Researcher: The target is a glyoxalase/extradiol ring-cleavage dioxygenase.

Its sequence is: MRPFHLALPCANLQETRAFYTNVLGCKVGREDETWVDLDLFGHQLVFHYCGGAVLEQYFNPVDKHQVPMPHFGVILKPQQFDELAARLRGNVNFVIEPCRRFKGTPGEQDTMFFHDNNGYALEFKAFEDDRFIFEPFVD

The starting minibinder is: DEERRRRFALRFLSLVYGLPPEEVEAIARAHGAVDREMLRAVRRRAGFPPAKGRDDLLDLYLRR

Folding the sequences together gives this model.
């Protein structure tokens, strides 16, 4: 499997570096005056300082729920999810606190949403059965 | 509740800036509130350089 790559603008490079390392526990890769690479569970997440610009954040009213948009994150193994959730409890602003959804169905999963220091929304998920990351939720 | 949000904010700042919780608490007491001026004092105490860009977004994060 090849790593995903995502680059985002950040409001404050030093703050963003500190959030992702000290709060989320990511390791820093390469860095420079205006950008930093972060190891987000094996994926390359890069933040660039672009004059203080950040992407606008929206809430998408889907099915009576306000889903933050955009959002990004990683589908983790259940144990990784639990470890991260334990690390984050009481330390981040959760939009959706870690919870189990769709119990007793193929789509049974854990999910959590929270904001980073820039206001970006992160979602981490873990499926009970990894086949259903892409397979249809039939039967 | 306001006391719970205050405890969260102080703990969050301690984690982000790598300061002992007692130092963050002392700064908060000196400022009388968790606000932009208190946040700037925490950054200075932690030795962070002046921000290139907006420095008010973490203040907005703490209000959520």
């Amino acid at each position: 499997m090849r790593p995903f790559h995502l680059a985002l603008p950040c409001a404050n490079l030093q703050e963003t570096r500190a959030f992702y390392t000290n709060v989320l526990g990511c390791k820093v890769g390469r860095e420079d005056e205006t950008w930093v690479d972060l190891d987000l569970f094996g994926h390359q997440l890069v933040f660039h300082y672009c004059g203080g610009a950040v992407l606008e954040q929206y809430f998408n009213p889907v099915d009576k729920h306000q889903v933050p948009m955009p959002h990004f994150g990683v589908i983790l193994k259940p144990q990784q999810f639990d470890e991260l959730a334990a690390r984050l409890r009481g330390n981040v602003n959760f939009v959706i606190e870690p919870c189990r959804r769709f119990k007793g169905t193929p789509g049974e999963q854990d999910t959590m949403f929270f904001h980073d220091n820039n206001g970006y929304a992160l979602e981490f998920k873990a499926f009970e059965d990894d086949r259903f990351i892409f397979e249809p939720f039939v039967d | 509740d306001e006391e719970r949000r205050r405890r969260f904010a102080l703990r969050f700042l301690s984690l982000v800036y790598g300061l002992p919780p007692e130092e963050v608490e002392a700064i908060a007491r000196a400022h009388g509130a968790v606000d932009r001026e208190m946040l700037r004092a925490v950054r200075r105490r932690a030795g962070f350089p002046p921000a290139k860009g907006r420095d008010d977004l973490l203040d907005l994060y703490l209000r959520r």

Modeller: Structures and binding changes alike are computed rather than measured, with each outcome reflecting how a prediction model rates the variant's interface.

Researcher: What does R54L, in a loop of the binder, do?

Modeller: Computed binding goes down relative to the starting design. R54 only grazes the target's A11, N12 and G52, yet with leucine there the binder has no reliable placement. Such light contacts don't explain the loss.

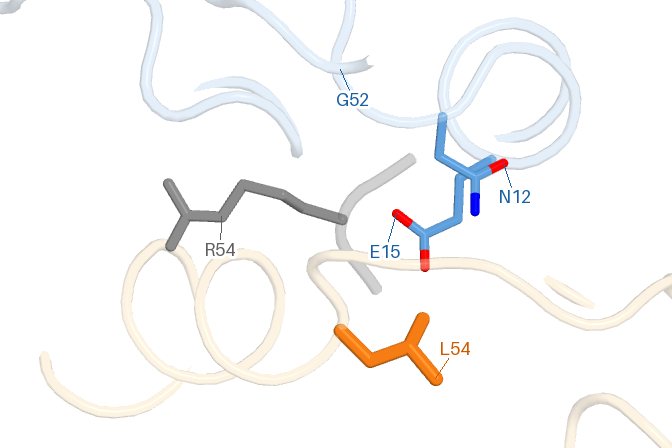
R54L laid onto the parent's pose, with the old side chain in gray, the new one in orange and target residues N12, E15 and G52 in blue. Here and below, any dashes link polar atoms that lie close in one sampled model; the text goes by what most predictions agree on, which may be fewer bonds.

Researcher: And R54E, reversing the charge?

Modeller: It also scores below the parent, and the binding arrangement is again uncertain. Since neither a hydrophobic nor an acidic side chain replaces arginine, its positive charge or long reach may matter here.

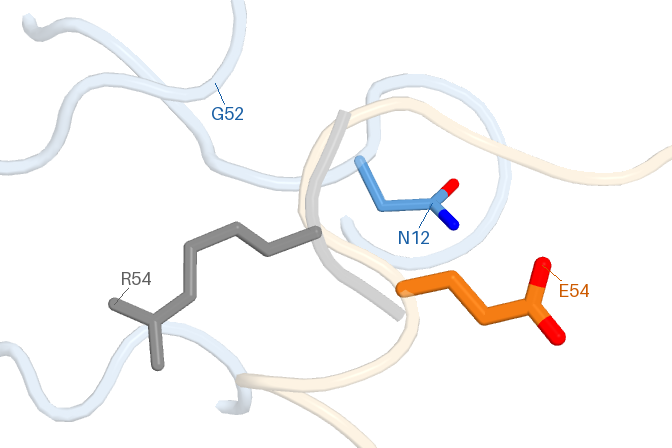
R54E laid onto the parent's pose, near target residues N12 and G52.

Researcher: What about F12Q, in the binder's first helix?

Modeller: The modelled interface deteriorates. The binder's F12 rests against the target's F19, ring to ring, while the glutamine variant cannot be placed with confidence. A polar amide is probably a poor cover for that hydrophobic spot.

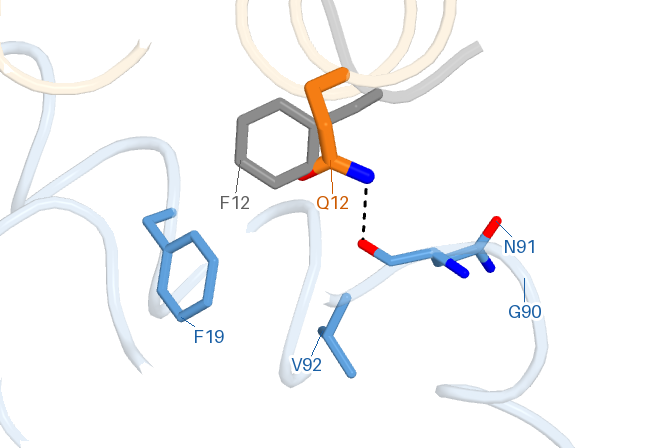
F12Q with target residues F19, G90, N91 and V92.

Researcher: How does V16K fare, one turn along that helix?

Modeller: It is predicted to diminish binding. V16 has a backbone hydrogen bond to the target's N22, and the variant gives no dependable pose for comparison. Lysine has the same backbone groups, so the likely trouble is fitting a long, charged side chain where a compact, nonpolar one sits.

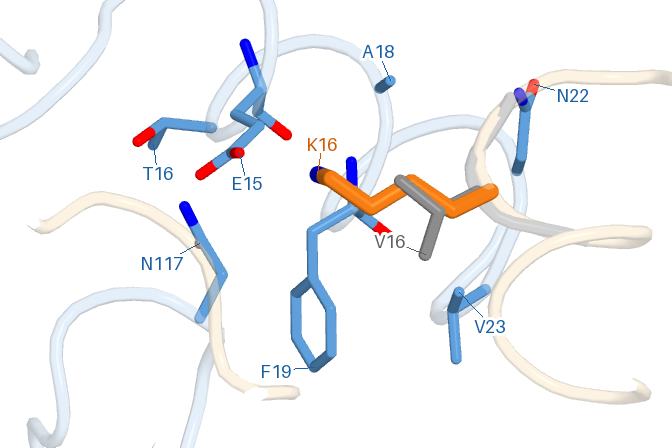
V16K laid onto the parent's pose, among target residues including E15, A18, F19 and N22.

Researcher: What happens with K52V, in the binder's loop?

Modeller: Computed binding is about unchanged, so the parent stays. Valine lies against the target's Y49 as lysine does, suggesting that this contact needs no charge. Elsewhere, the binder's L57 trades the target's A11 and V54 for E15, and the binder's Y61 picks up the target's F19 and N117, with no net benefit.

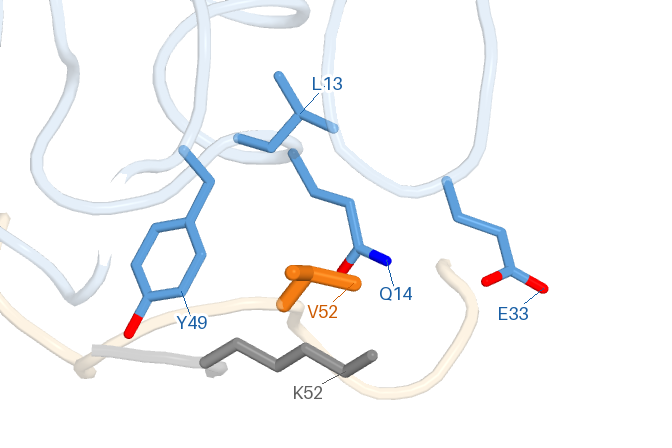
K52V with target residues L13, Q14, E33 and Y49.

Researcher: And D56P, in the binder's fourth helix?

Modeller: The modelled interface improves, and this design becomes the parent. D56 has no consistent contact with the target, whereas proline nestles against the target's A11 and N118. Its neighbours rearrange too. The binder's L57 leaves the target's A11 and V54 for N117. The binder's L60 meets the target's H115 and gains a backbone hydrogen bond to the target's N93, while the binder's Y61 loses one.

Proline is often tolerated near the beginning of a helix, where its missing amide hydrogen costs little. Here it may stiffen the backbone while supplying a nonpolar surface that aspartate lacks.

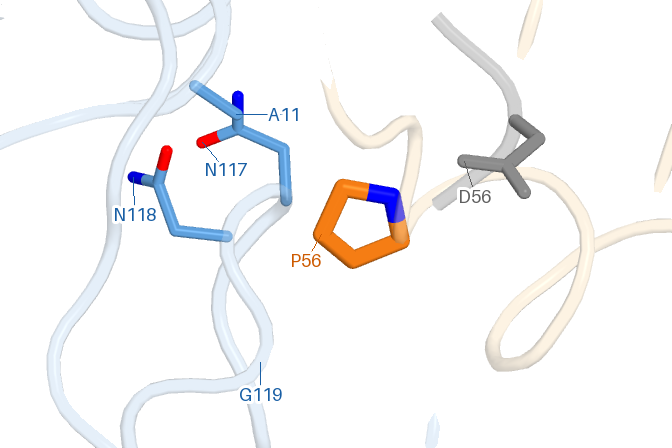
D56P, with the old binder laid onto the new pose, beside target residues A11, N117, N118 and G119.

Researcher: With that proline in place, what does F8N do in the first helix?

Modeller: Computed binding goes up sharply, and the substitution is carried forward. Phenylalanine lies along the target's loop from G90 to N93. Asparagine still touches G90 and N93, and adds hydrogen bonds to N93 and to the backbone of the target's V92. An amide can both donate and accept hydrogen bonds, which plausibly suits this largely polar loop better than a bulky ring.

Nearby changes may contribute. The binder's R4 gains a salt bridge with the target's E97, and the binder's R5 settles against the target's N93 with a backbone hydrogen bond. The gain comes despite the binder's V16, F48 and P49 losing their respective interactions with the target's N22, A18 and Q14.

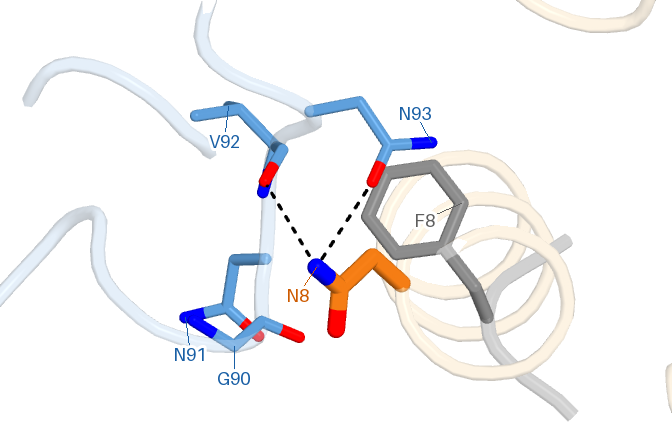
F8N with target residues G90, N91, V92 and N93.

Researcher: How does R5S compare, in the same helix?

Modeller: It scores below the new parent. Serine keeps the backbone hydrogen bond to the target's N93 but loses arginine's packing against that residue, probably because it is too short. An added contact between the binder's F12 and the target's N91 does not make up the difference.

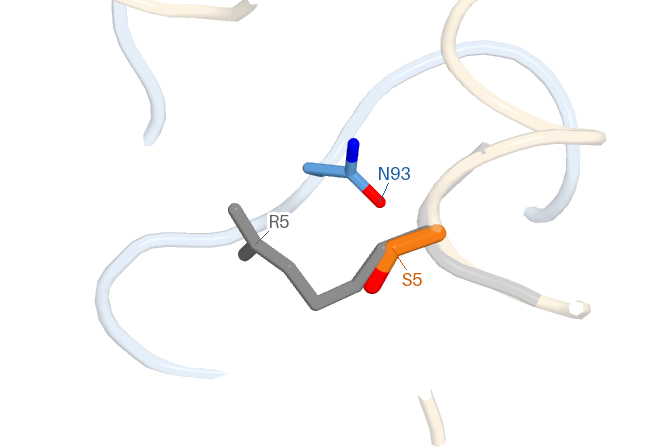
R5S beside target residue N93.

Researcher: What about R43H, in the binder's third helix?

Modeller: It is predicted to destabilize the complex severely. R43 forms a salt bridge with the target's E15, and with histidine the binder's position becomes uncertain. Histidine is shorter and mostly uncharged at neutral pH, so it is unlikely to reproduce that pairing.

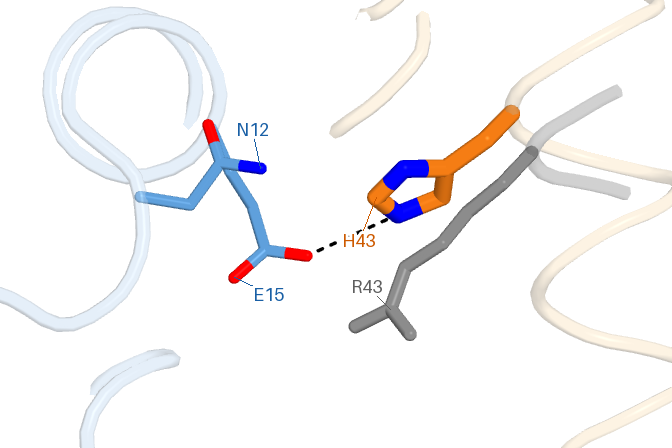
R43H with target residues N12 and E15.

Researcher: And R43Y?

Modeller: Computed binding again goes down steeply. Tyrosine only brushes the target's E15. Its hydroxyl could in principle hydrogen-bond to a carboxylate, but no such bond appears, and it has no positive charge to offer.

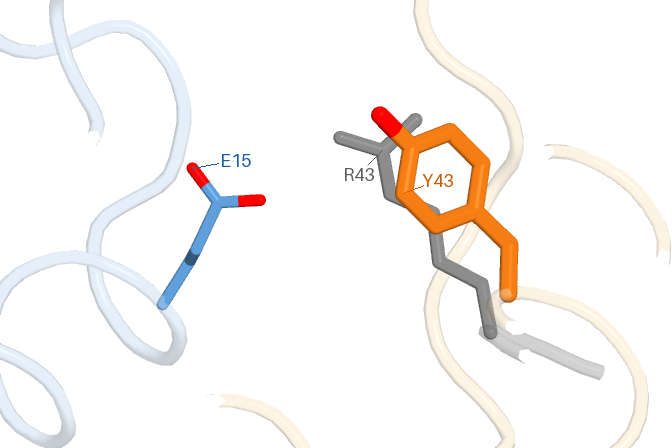
R43Y beside target residue E15.

Researcher: What does A9Y do, back in the first helix?

Modeller: It is predicted to boost binding, so it joins D56P and F8N in the parent. Tyrosine, like alanine, makes only glancing contact with the target's N93, while the binder's F12 gains contact with the target's N91. The effect may be indirect, but the contacts don't settle why, since the same F12 contact also appears with R5S.

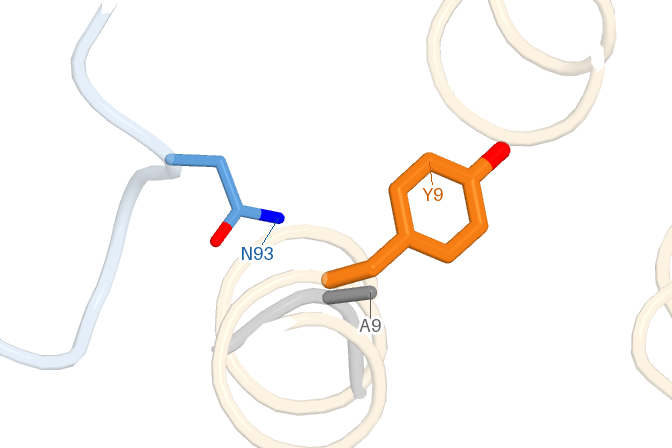
A9Y beside target residue N93.

Researcher: How about P49I, in the binder's loop?

Modeller: It scores about level with the parent and is not kept. Proline skims the target's N12, whereas isoleucine makes a backbone hydrogen bond to the target's Q14. The binder's V16 also regains its backbone bond to the target's N22, and the binder's F48 its contact with the target's A18. Extra contacts evidently need not strengthen predicted binding.

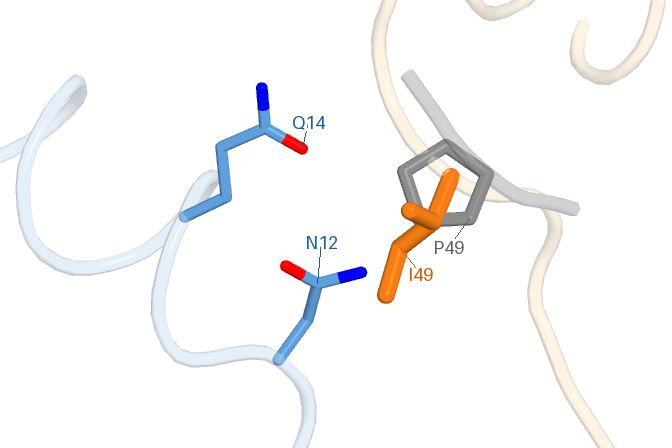
P49I with target residues N12 and Q14.

Researcher: What comes of R43W?

Modeller: The modelled interface deteriorates greatly. The salt bridge to the target's E15 disappears, and tryptophan finds no lasting contact in its place. The binder's F12, F48 and P56 also come away from the target's N91, E15 and V54, respectively. Together with histidine and tyrosine, this suggests that a ring cannot stand in for a positive charge on a long, flexible chain.

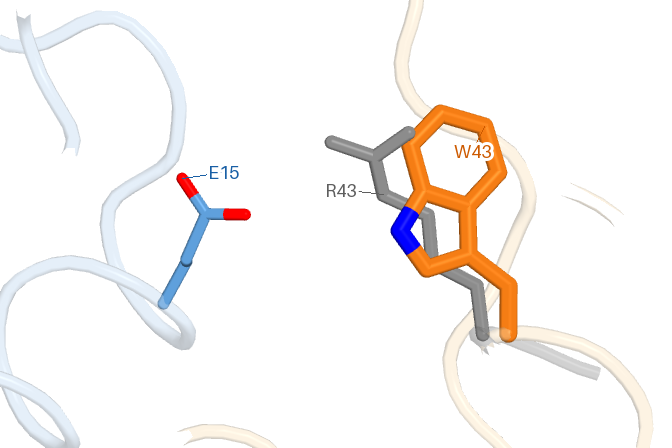
R43W beside target residue E15.

Researcher: And R5L?

Modeller: Computed binding holds about steady, and arginine stays. Leucine preserves both the backbone hydrogen bond and the packing against the target's N93. Serine, on an earlier parent, keeps only the bond, so this position seems to need enough side chain to reach N93 more than it needs a charge.

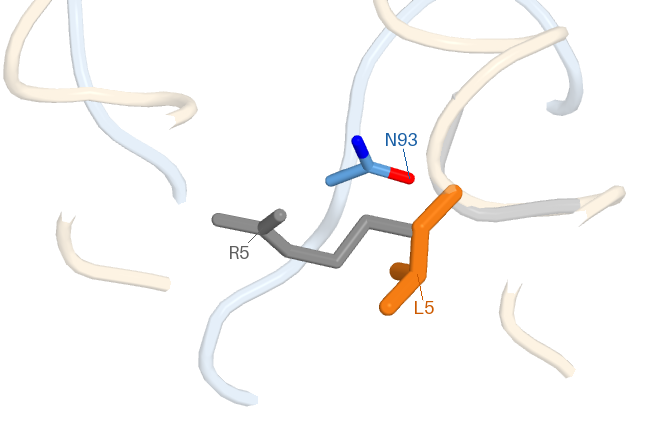
R5L beside target residue N93.

Researcher: What does Y17R do, in the first helix?

Modeller: It scores far below the parent. Y17 both lies against the target's E15 and hydrogen-bonds to it, while the arginine variant has no trustworthy pose. Arginine might look a natural partner for glutamate, but the binder's R43 already fills that role. The site may depend on tyrosine's shape and hydroxyl, or may not accommodate a second positive charge.

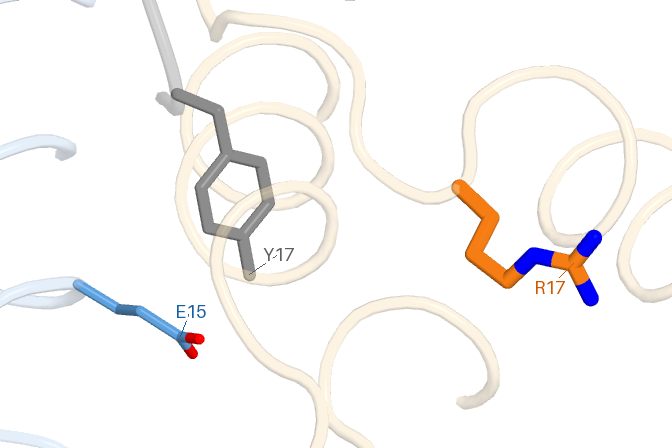
Y17R laid onto the parent's pose, beside target residue E15.

Researcher: How does R11Q fare, in that same helix?

Modeller: The modelled interface rates much the same, and the parent is retained. R11 hydrogen-bonds to the target's N91 and the backbone of G90, whereas glutamine hardly reaches either. Those bonds apparently add little, perhaps because water can satisfy the same groups.

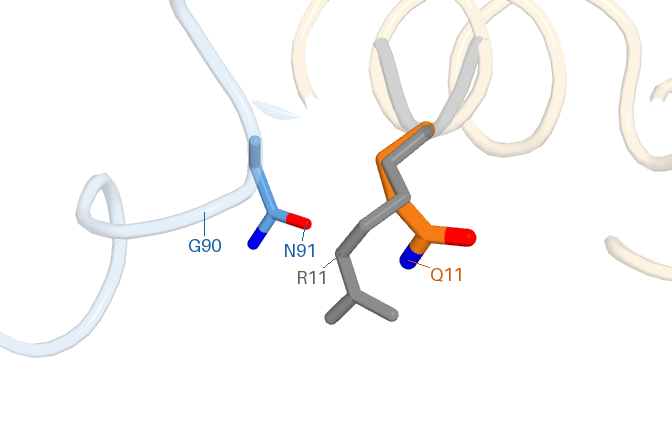
R11Q with target residues G90 and N91.

Researcher: And L15P, one turn further along?

Modeller: It is predicted to diminish binding greatly. Proline retains leucine's backbone hydrogen bond to the target's N22 and its contact with the target's V23, but leans on N22 instead of the target's N91. The binder's N8 also loses its bond to the backbone of the target's V92, and the binder's F12 separates from N91 and V92. Proline this far into a helix probably distorts it, loosening its fit along the target's loop.

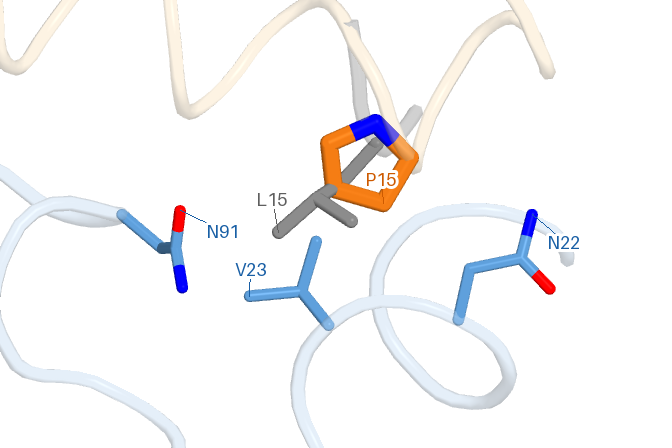
L15P with target residues N22, V23 and N91.

Researcher: Which design ranks best overall?

Modeller: The one carrying F8N, A9Y and D56P. It scores far above the start, and its interface is predicted with confidence.

Its sequence is: DEERRRRNYLRFLSLVYGLPPEEVEAIARAHGAVDREMLRAVRRRAGFPPAKGRDPLLDLYLRR

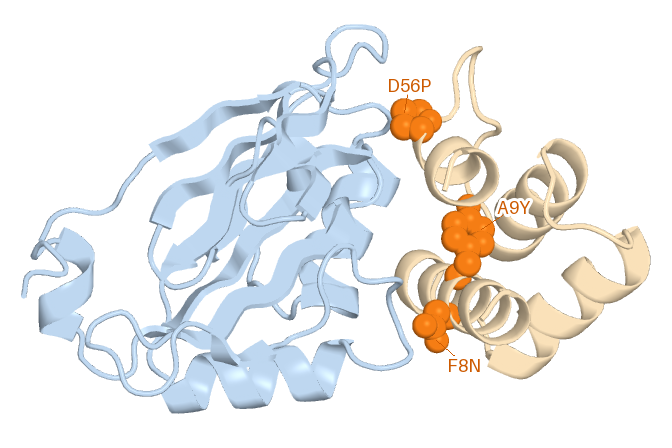
The whole final complex, with the target in pale blue, the binder in pale orange and the side chains from F8N, A9Y and D56P as orange spheres.

Researcher: What does this target want from a binder?

Modeller: At the target's E15, the predictions favor a salt bridge from the binder's R43 alongside a hydrogen bond and packing from its Y17. Around the target's F19 and V23, they favor hydrophobic side chains, supplied by the binder's F12, L15 and V16.

Along the target's G90 to N93 loop, they prefer a small hydrogen-bonding amide at binder position 8 and a side chain long enough to pack at 5. Tyrosine at 9 helps for unclear reasons. Proline suits binder position 56, against the target's A11, V54 and N118, with the binder's L57 and L60 extending the contact to the target's N117 and H115.

On the binder, the predictions argue against aromatic rings at 43, arginine at 17, glutamine at 12, lysine at 16, serine at 5, leucine or glutamate at 54, and a helix-breaking proline at 15. Positions 11, 49 and 52 look more permissive, though each is judged on a single substitution.